# Fitting a minibinder to an ArsR family regulator

A tryptophan marks one end of the site examined here, on a bacterial transcriptional regulator of the ArsR family. A 78-residue minibinder was altered one mutant at a time, each built on the best sequence so far, called the working design. All structures and outcomes below were computed, and none was checked by experiment.

Target sequence: MRDLVNVFKALADSMRLRILKMLEKKRMCVCELTAVLKIKQSSVSHHLKILKDAGLVNDVRDGLWIDYELAREKYNDYAPGLLKELNSWLKDDAKIVKDIKMAKKVDRKDICNS

Starting binder: NAEEFLEELSKEADEVAKEVPKNTLLGVLVKILQIAVKILKKELKSGSESEEEVRRWAKVVREKLAAVKDEVEKEEKQ

Co-folded model of the target and the binder:
């Protein structure tokens, strides 16, 4: 029950929902997510910590970069099922469609001072 | 008391849900908030979470619900 509450608390934010929908499409680093969301990078990092602590995303090291992806492992009984439901949600939402389109265009090599 | 606060919050969430399309970002967020309130009610009843902790999270839910209301009003004025 406590794990379920934590997962729903993490899902109950529009920015975190936008992050999750983008990560359904590809791994993204904080810089790339910041470029799409256009909020402070520290706020994006904070959102990612909340999502990670809830078992909804994992960080993945790629050389000197830290990317994020949707969690595939069962850290609790609820996160995998909810992520599956999320995949069917918001497919036609104008903001989400725009986010996904922009996420496919950003590349950390072009925008993150590398 | 926490039980009355959660009941009031549940009613507020239900009313906001009537004002948003279900397949939108705001609609899904309200659906998530409705489920969160139901879970908090269950945790309070079972005693698996303290009344103080339930109240703390209920306040967060209320703040997020208020933000949805504000966004709905901005969209209606366009």
């Amino acid at each position: 029950m406590r794990d379920l509450v934590n997962v729903f608390k993490a899902l109950a934010d529009s920015m975190r929902l936008r992050i999750l929908k983008m990560l359904e499409k590809k791994r993204m680093c904080v810089c790339e997510l910041t470029a799409v969301l256009k909020i402070k990078q520290s706020s994006v990092s904070h959102h990612l910590k909340i999502l990670k602590d809830a078992g909804l995303v994992n960080d993945v090291r790629d050389g000197l970069w830290i990317d994020y992806e949707l969690a595939r492992e069962k850290y609790n009984d609820y996160a995998p099922g909810l992520l599956k439901e999320l995949n069917s949600w918001l497919k036609d939402d104008a903001k989400i469609v725009k986010d996904i389109k922009m996420a496919k265009k950003v590349d950390r090599k072009d925008i993150c001072n590398s | 008391n926490a039980e009355e606060f959660l009941e009031e919050l549940s009613k507020e969430a239900d009313e906001v849900a009537k004002e948003v399309p279900k397949n939108t970002l705001l609609g899904v967020l309200v659906k998530i908030l409705q489920i969160a309130v139901k879970i908090l009610k269950k945790e309070l009843k079972s005693g698996s979470e303290s009344e103080e902790e339930v109240r703390r999270w209920a306040k967060v839910v209320r703040e997020k619900l208020a933000a949805v209301k504000d966004e709905v009003e901005k969209e209606e004025k366009q």

At the start, the binder's second helix lay along the site. Its Leu25 and Val28 sat by the target's Leu90 and, for Val28, that tryptophan, Trp89. Further along, binder Ile32, Ile35 and Ile39 met target Phe8, while Trp57 and Lys64 reached in from the binder's third helix.

## L25S

Incorporating L25S was predicted to reduce affinity. Binder Leu25, early in the second helix, had rested against target Ser14, Leu17, Arg18 and Leu90, with a backbone hydrogen bond to Asp93. With serine there, the complex could not be modelled reliably. A small polar side chain probably could not fill the space that leucine occupied, so the starting sequence remained the working design.

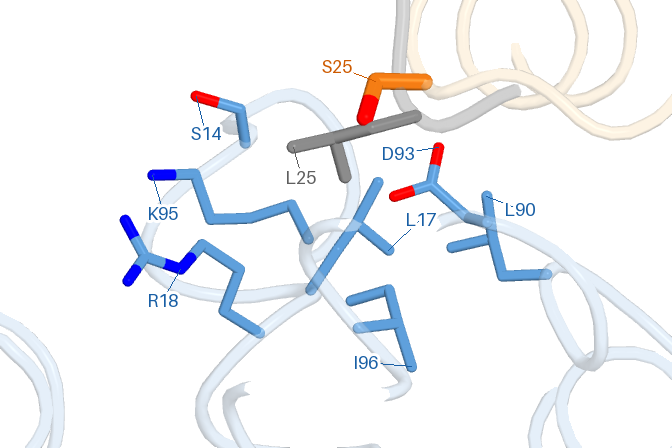
L25S near target Ser14, Leu17, Arg18, Leu90 and Asp93, with the old side chain in gray, the new one in orange and target residues in blue. Only one of the repeated predictions is pictured each time, with dashes for its possible hydrogen bonds; the description keeps to bonds found in a majority of the models.

## L29Q

If tested, L29Q would be expected to come out ahead of the working design. Binder Leu29, a helical turn further on, had touched target Ala12 and Asp13. Glutamine kept those contacts, reached Leu17, and hydrogen-bonded to Ser14 and the backbone of Asp13. Its amide seemed to satisfy polar groups that leucine could only cover. Nearby contacts shifted, with binder Ile32 leaving target Ala12 and Leu17, and binder Lys31 meeting target Trp89. Gln29 was carried forward.

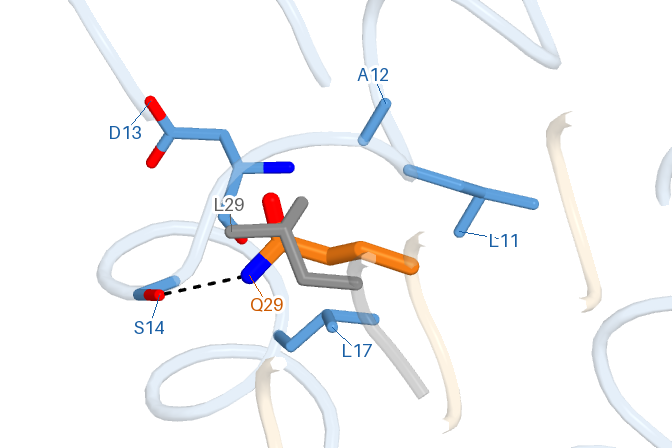
L29Q beside target Leu11, Ala12, Asp13, Ser14 and Leu17.

## I39F

Swapped into the working design, I39F left predicted binding essentially unaltered. Binder Ile39, later in the second helix, had lain against target Leu4 and Phe8. Phenylalanine held both and extended to Tyr78. The patch apparently had room for a ring without rewarding it, and isoleucine stayed.

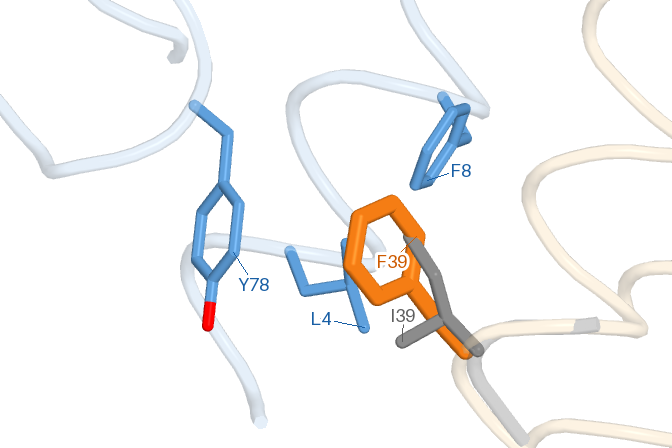
I39F among target Leu4, Phe8 and Tyr78.

## K31V

The K31V mutant had modelled binding on par with that of the working design. Lysine and valine at this second-helix position both leaned on target Trp89. The hydrocarbon stem of lysine can cover an indole ring, which may be why a fully nonpolar residue added nothing. Lys31 was retained.

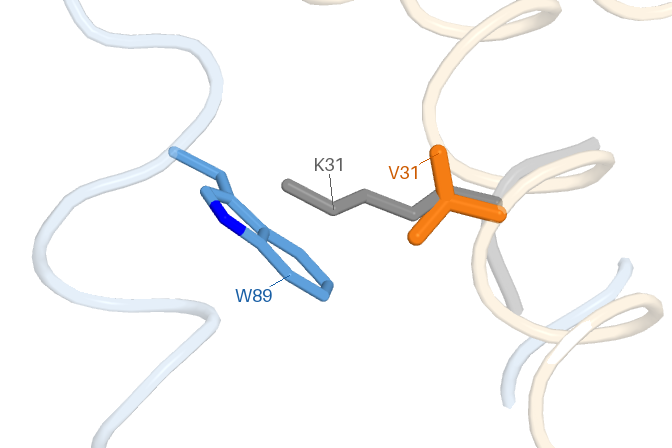
K31V next to target Trp89.

## N23D

In the model, N23D appeared to leave the binder better at binding the target. Asn23, in the binder loop before the second helix, had only grazed target Leu90 and Asp93. Aspartate formed a hydrogen bond to the backbone of Leu90, plausibly fastening this end of the interface, although binder Leu25 lost touch with that same residue. Asp23 joined the working design.

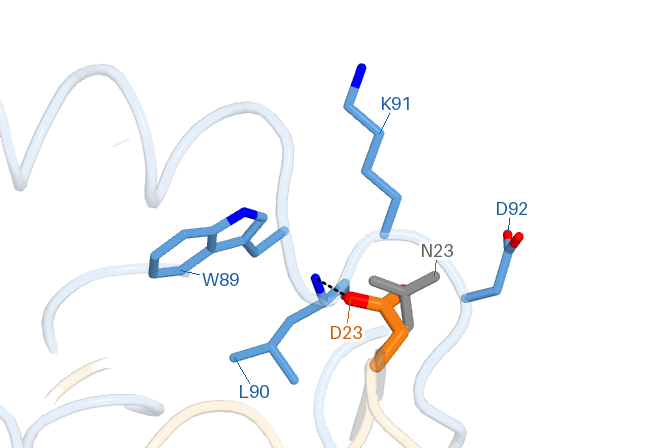
N23D alongside target Trp89, Leu90, Lys91 and Asp92.

## I39F again

Incorporating I39F into the updated sequence was not predicted to alter affinity. This time binder Ile39 already reached target Tyr78 as well as Leu4 and Phe8, whereas phenylalanine met only Leu4 and Phe8. The Tyr78 contact had now gone in opposite directions with the same outcome, suggesting that it counted for little here. The change was set aside.

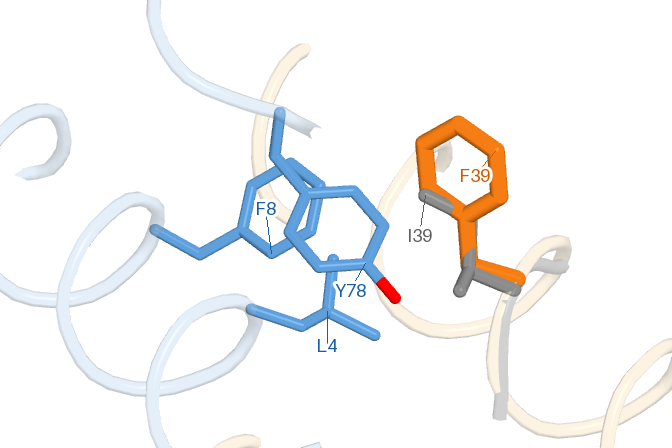
I39F with target Leu4, Phe8 and Tyr78.

## V28D/Q29M

In a test, V28D/Q29M would be expected to fall far behind the working design. Binder Val28 had nestled among target Leu17, Trp89 and Leu90, and Gln29 had supplied hydrogen bonds to Asp13 and Ser14. The mutant yielded no trustworthy arrangement of the complex. Aspartate would put a charge into a hydrophobic patch, and methionine lacks glutamine's amide. Either could have contributed, and both were discarded.

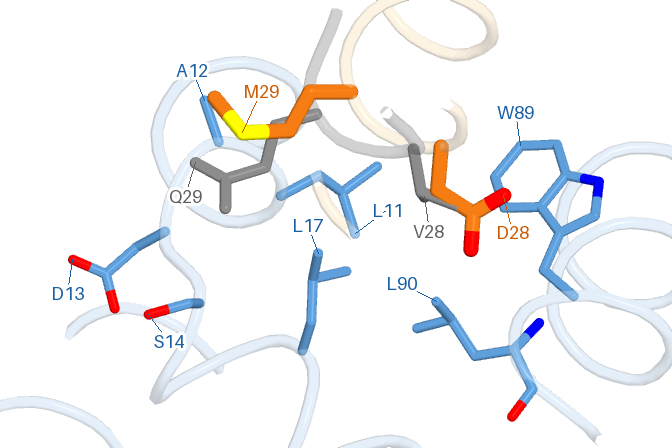
V28D/Q29M near target Ala12, Asp13, Ser14, Leu17, Trp89 and Leu90.

## E51P/E53T

Introduced into the working design, E51P/E53T boosted predicted binding. Both positions lay at the beginning of the binder's third helix, and neither touched the target consistently before or after. Contacts therefore did not explain the gain. Proline is often comfortable in a helix's first turn, and the pair removed two negative charges, but any role for these effects was conjecture. Both changes were kept.

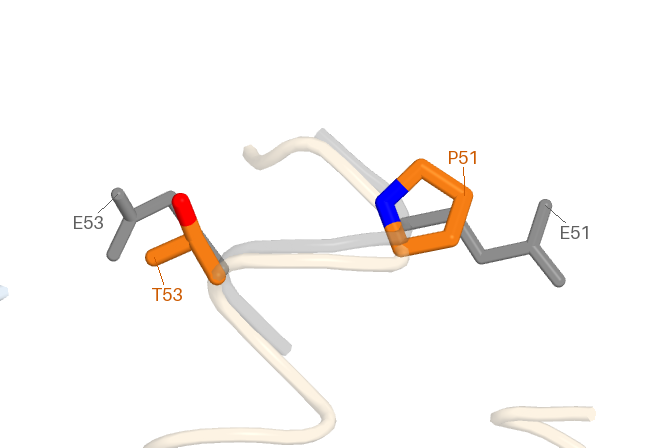
E51P/E53T, with no target residue close enough to be drawn.

## I39F/V60E/V61I

For the I39F/V60E/V61I mutant, computed binding was stronger than that of the working design. Binder Phe39 met target Leu4 and Phe8, where isoleucine in this comparison had met Leu4 and Tyr78. On the binder's third helix, Val60 had simply touched target Lys9, while glutamate formed salt bridges with Lys9 and Arg2. Binder Val61 had contacted target Phe8, but isoleucine only skimmed that area. Binder Lys64 also gained a hydrogen bond to the target's Ala12 backbone.

Charge pairing was an appealing explanation, since I39F alone had been neutral, but V60E was never isolated. All three changes went forward.

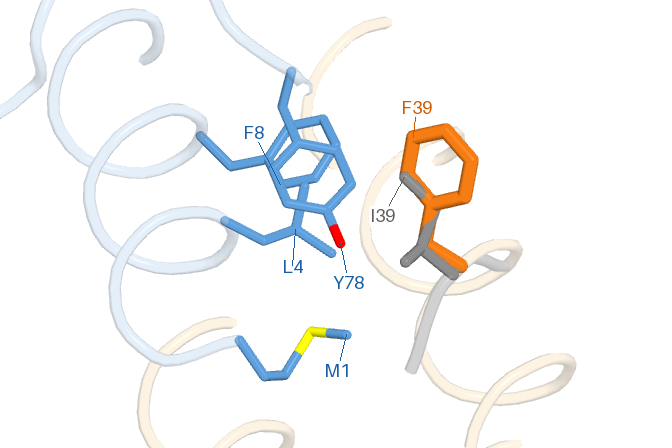
The I39F change of this mutant, with target Met1, Leu4, Phe8 and Tyr78.

## V28S/K31Q/I35T

In the model, V28S/K31Q/I35T left the binder much worse at binding the target. All three positions lay along the binder's second helix. Ser28 still touched target Trp89 and Leu90 but lost valine's contact with Leu17, which binder Gln29 also let go. Gln31 stayed against target Trp89, and Thr35 against Phe8. Although most contacts survived, smaller, more polar side chains probably covered this oily surface poorly. The loss could not be assigned to one change, and none was adopted.

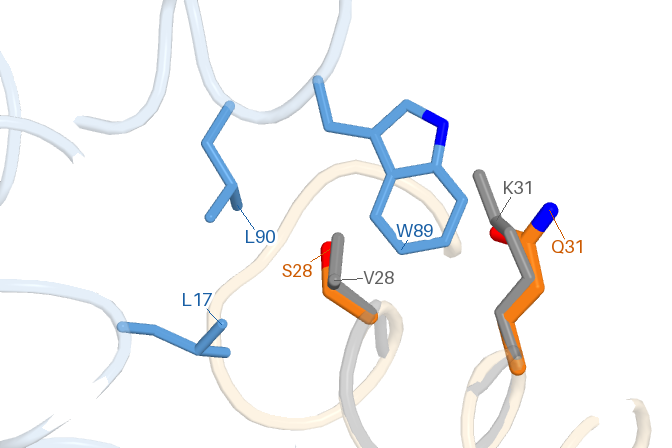
The V28S and K31Q changes beside target Leu17, Trp89 and Leu90.

## E43Y

Incorporating E43Y was predicted to leave affinity about where it was. Binder Glu43, late in the second helix, had touched target Met1. Tyrosine instead lay against Leu4 and hydrogen-bonded to Tyr78. Trading one peripheral contact for others apparently brought no net benefit, so glutamate remained.

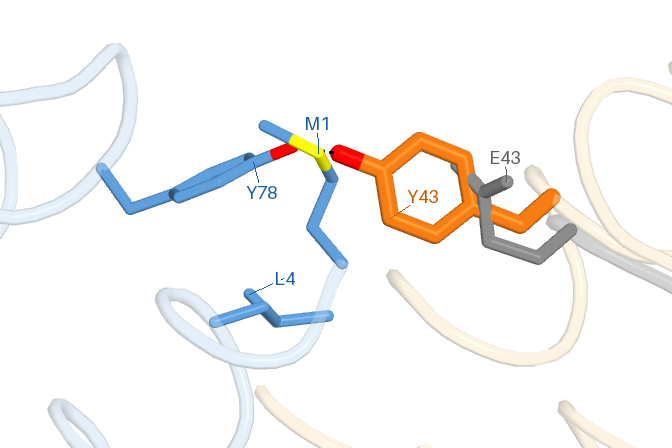
E43Y near target Met1, Leu4 and Tyr78.

## E49K

If tested, E49K should finish ahead of the working design, according to the prediction. Glu49, in the loop between the binder's second and third helices, had touched target Met1, whereas lysine made no lasting contact. The surroundings rearranged: binder Trp57 moved from target Met1 and Arg2 to Asp3 and Leu4, and binder Glu60 picked up target Val5. Any benefit seemed indirect, perhaps through overall charge or the placement of the target's N-terminus. Lys49 was kept.

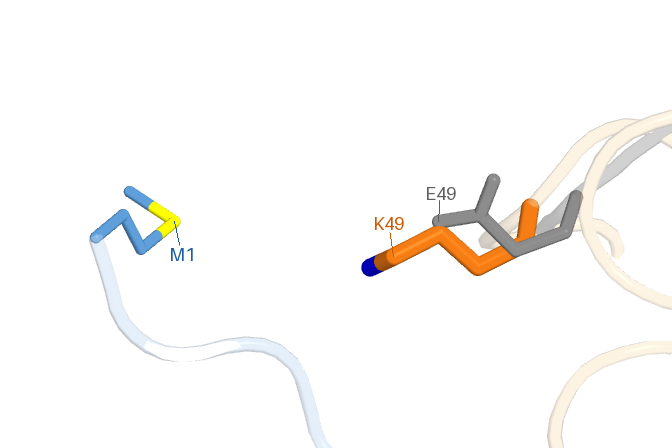
E49K with target Met1.

## D70A

Swapped into the working design, D70A made no appreciable difference to modelled binding. Neither aspartate nor alanine at this third-helix position engaged the target. The result also suggested that removing negative charge from the binder was not enough in itself. Asp70 stayed.

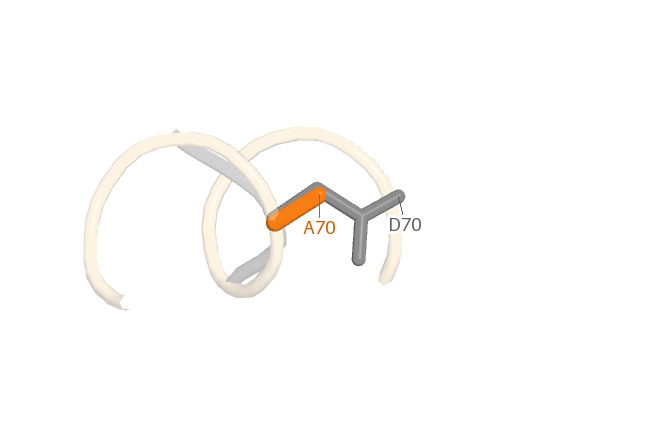
D70A, with no target residue within drawing range.

## K22P/E43Y/W57A

The K22P/E43Y/W57A mutant was predicted to bind more strongly than the working design. Binder loop position 22 stayed clear of the target as either lysine or proline. Binder Glu43 had only brushed target Tyr78, while tyrosine lay against both Met1 and Tyr78 and hydrogen-bonded to the latter. On the third helix, binder Trp57 had covered target Asp3, Leu4 and Val5, whereas alanine touched Met1.

Binder Leu40, Lys49 and Thr53 now also met target Met1. Removing the bulky indole may have let that methionine settle between the helices, and proline may have stiffened the loop. E43Y alone had been neutral earlier, but the other changes were never separated. All three were carried forward.

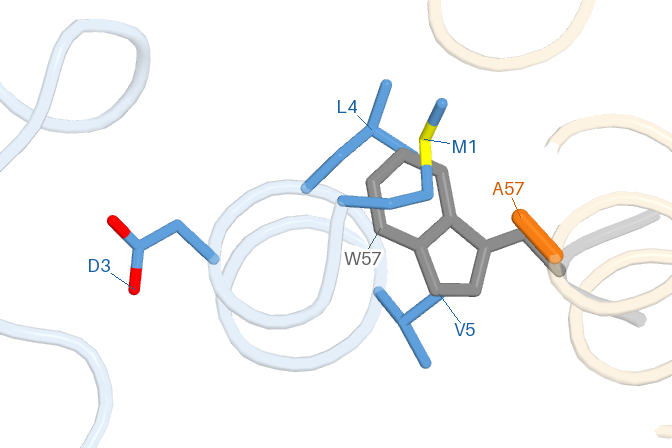
The W57A change of this mutant, beside target Met1, Asp3, Leu4 and Val5.

## F39Y/E60H/V68D

In the model, F39Y/E60H/V68D appeared to make the binder far worse at binding the target. Binder Tyr39 kept target Leu4 and Phe8 but lost Tyr78. Binder His60 touched target Lys9 without glutamate's salt bridge or its contact with Val5. On the third helix, binder Val68 had stood clear of the target, while aspartate hydrogen-bonded to Ser14 and its backbone.

Meanwhile, binder Gln29 lost its contact with target Ala12 and its hydrogen bond to Asp13, and binder Asp23 came near the similarly charged target Asp92. The new bonds may have come at the cost of better-placed ones, though no single change could be blamed. The mutant was dropped.

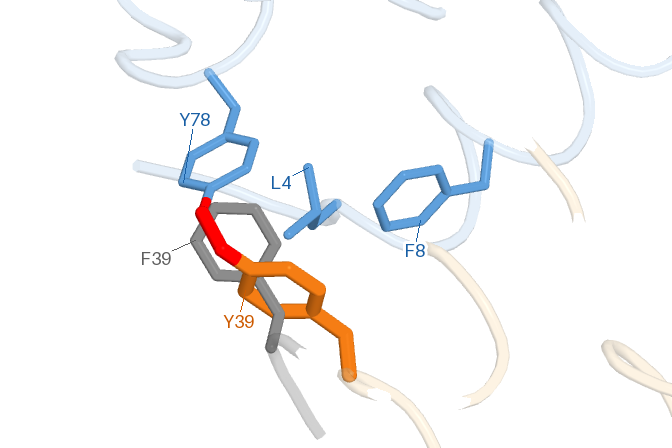
The F39Y change of this mutant, among target Leu4, Phe8 and Tyr78.

## K31L

Incorporating K31L was not expected to shift affinity. Leucine rested on target Trp89 just as binder Lys31 had. Together with the valine result, this suggested that the position tolerated several side chains and gained nothing from extra hydrophobicity. Lysine was again retained.

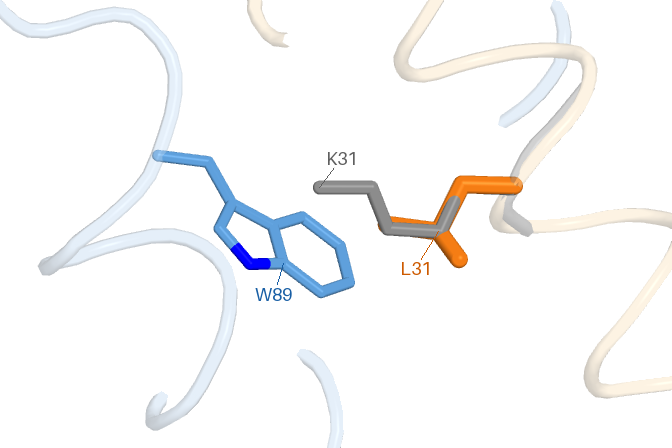
K31L against target Trp89.

## Q29R/A36S/L40F

If tested, Q29R/A36S/L40F would be expected to trail the working design. Binder Arg29 kept a hydrogen bond to target Ser14 but lost glutamine's bond to the Asp13 backbone and its contact with Leu17. Further along the second helix, binder Ser36 touched target Phe8 as alanine had, and binder Phe40 added target Val5 to leucine's contacts with Met1 and Leu4. Binder Lys64 lost its hydrogen bond to target Ala12. A poorer fit to the target's loop backbone was one possible cause, as was a hydroxyl beside Phe8. None of the changes was kept.

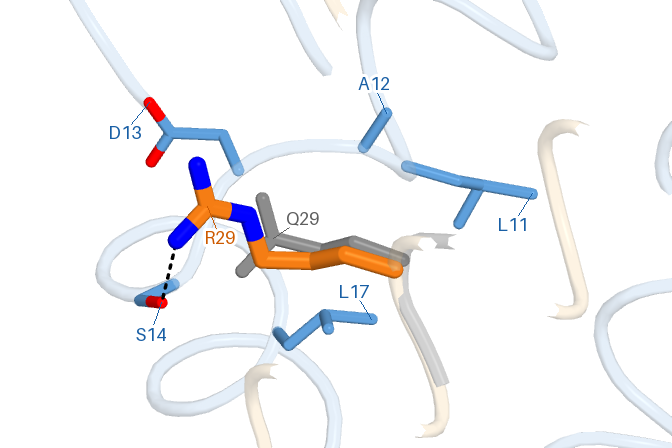
The Q29R change of this mutant, near target Leu11, Ala12, Asp13, Ser14 and Leu17.

## T24Y/L40W/E60W

Placed in the working design, T24Y/L40W/E60W severely impaired predicted binding. Binder loop residue Thr24 had hardly reached target Leu90 and Asp93, while tyrosine lay against Asp93. Binder Trp40 added target Val5 to leucine's contacts. Binder Trp60 spread over target Phe8, Lys9 and Ala12, giving up the Lys9 salt bridge.

Elsewhere, binder Asp23 and Gln29 lost their hydrogen bonds to the target backbone. The large rings together may have pushed the binder out of register, so that broader coverage gave a poorer fit. The working design stood.

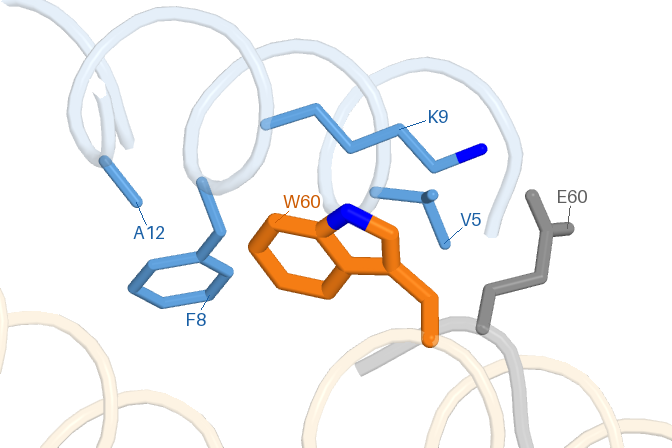
The E60W change of this mutant, with target Val5, Phe8, Lys9 and Ala12.

## The final design

The best design overall was the one reached with K22P/E43Y/W57A, which also carried N23D, L29Q, I39F, E49K, E51P, E53T, V60E and V61I. Its interface was modelled with confidence, and it was predicted to bind far better than the starting binder.

Final binder: NAEEFLEELSKEADEVAKEVPPDTLLGVQVKILQIAVKFLKKYLKSGSKSPETVRRAAKEIREKLAAVKDEVEKEEKQ

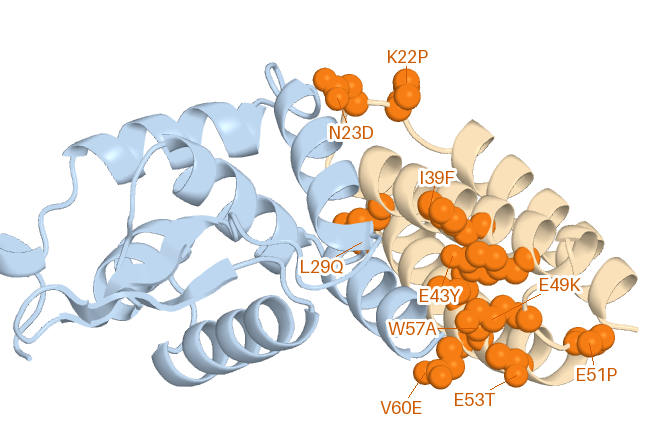
The whole final complex, with the target in pale blue, the binder in pale orange and side chains that differ from the start as orange spheres.

## What this target wants from a binder

The predictions favored a hydrophobic stripe along the binder's second helix. Leu25 covered target Leu17 and its neighbors, Val28 met Leu17, Trp89 and Leu90, and Ile32 and Ile35 bridged Phe8 and Trp89, although Ile32 was never varied. Binder position 39 accepted isoleucine or phenylalanine against target Leu4 and Phe8, and position 31 accepted lysine, valine or leucine against Trp89.

Around that stripe, the predictions favored well-placed polar groups. The clearest were binder Gln29, bonding to target Ser14 and the Asp13 backbone, and binder Asp23, bonding to the Leu90 backbone. Support for binder Glu60 opposite target Lys9, and for Tyr43 with a small Ala57 around target Met1, came only from combined changes. Lys49 and the Pro51/Thr53 pair were also favored, for reasons the contacts left unclear.

The predictions argued against serine at binder position 25. They also disfavored combinations that made positions 28 and 35 polar, replaced Gln29 or Glu60, or crowded the interface with large rings. Extra contacts did not ensure better predicted binding, particularly when hydrogen bonds to the target's loop backbone were lost along the way.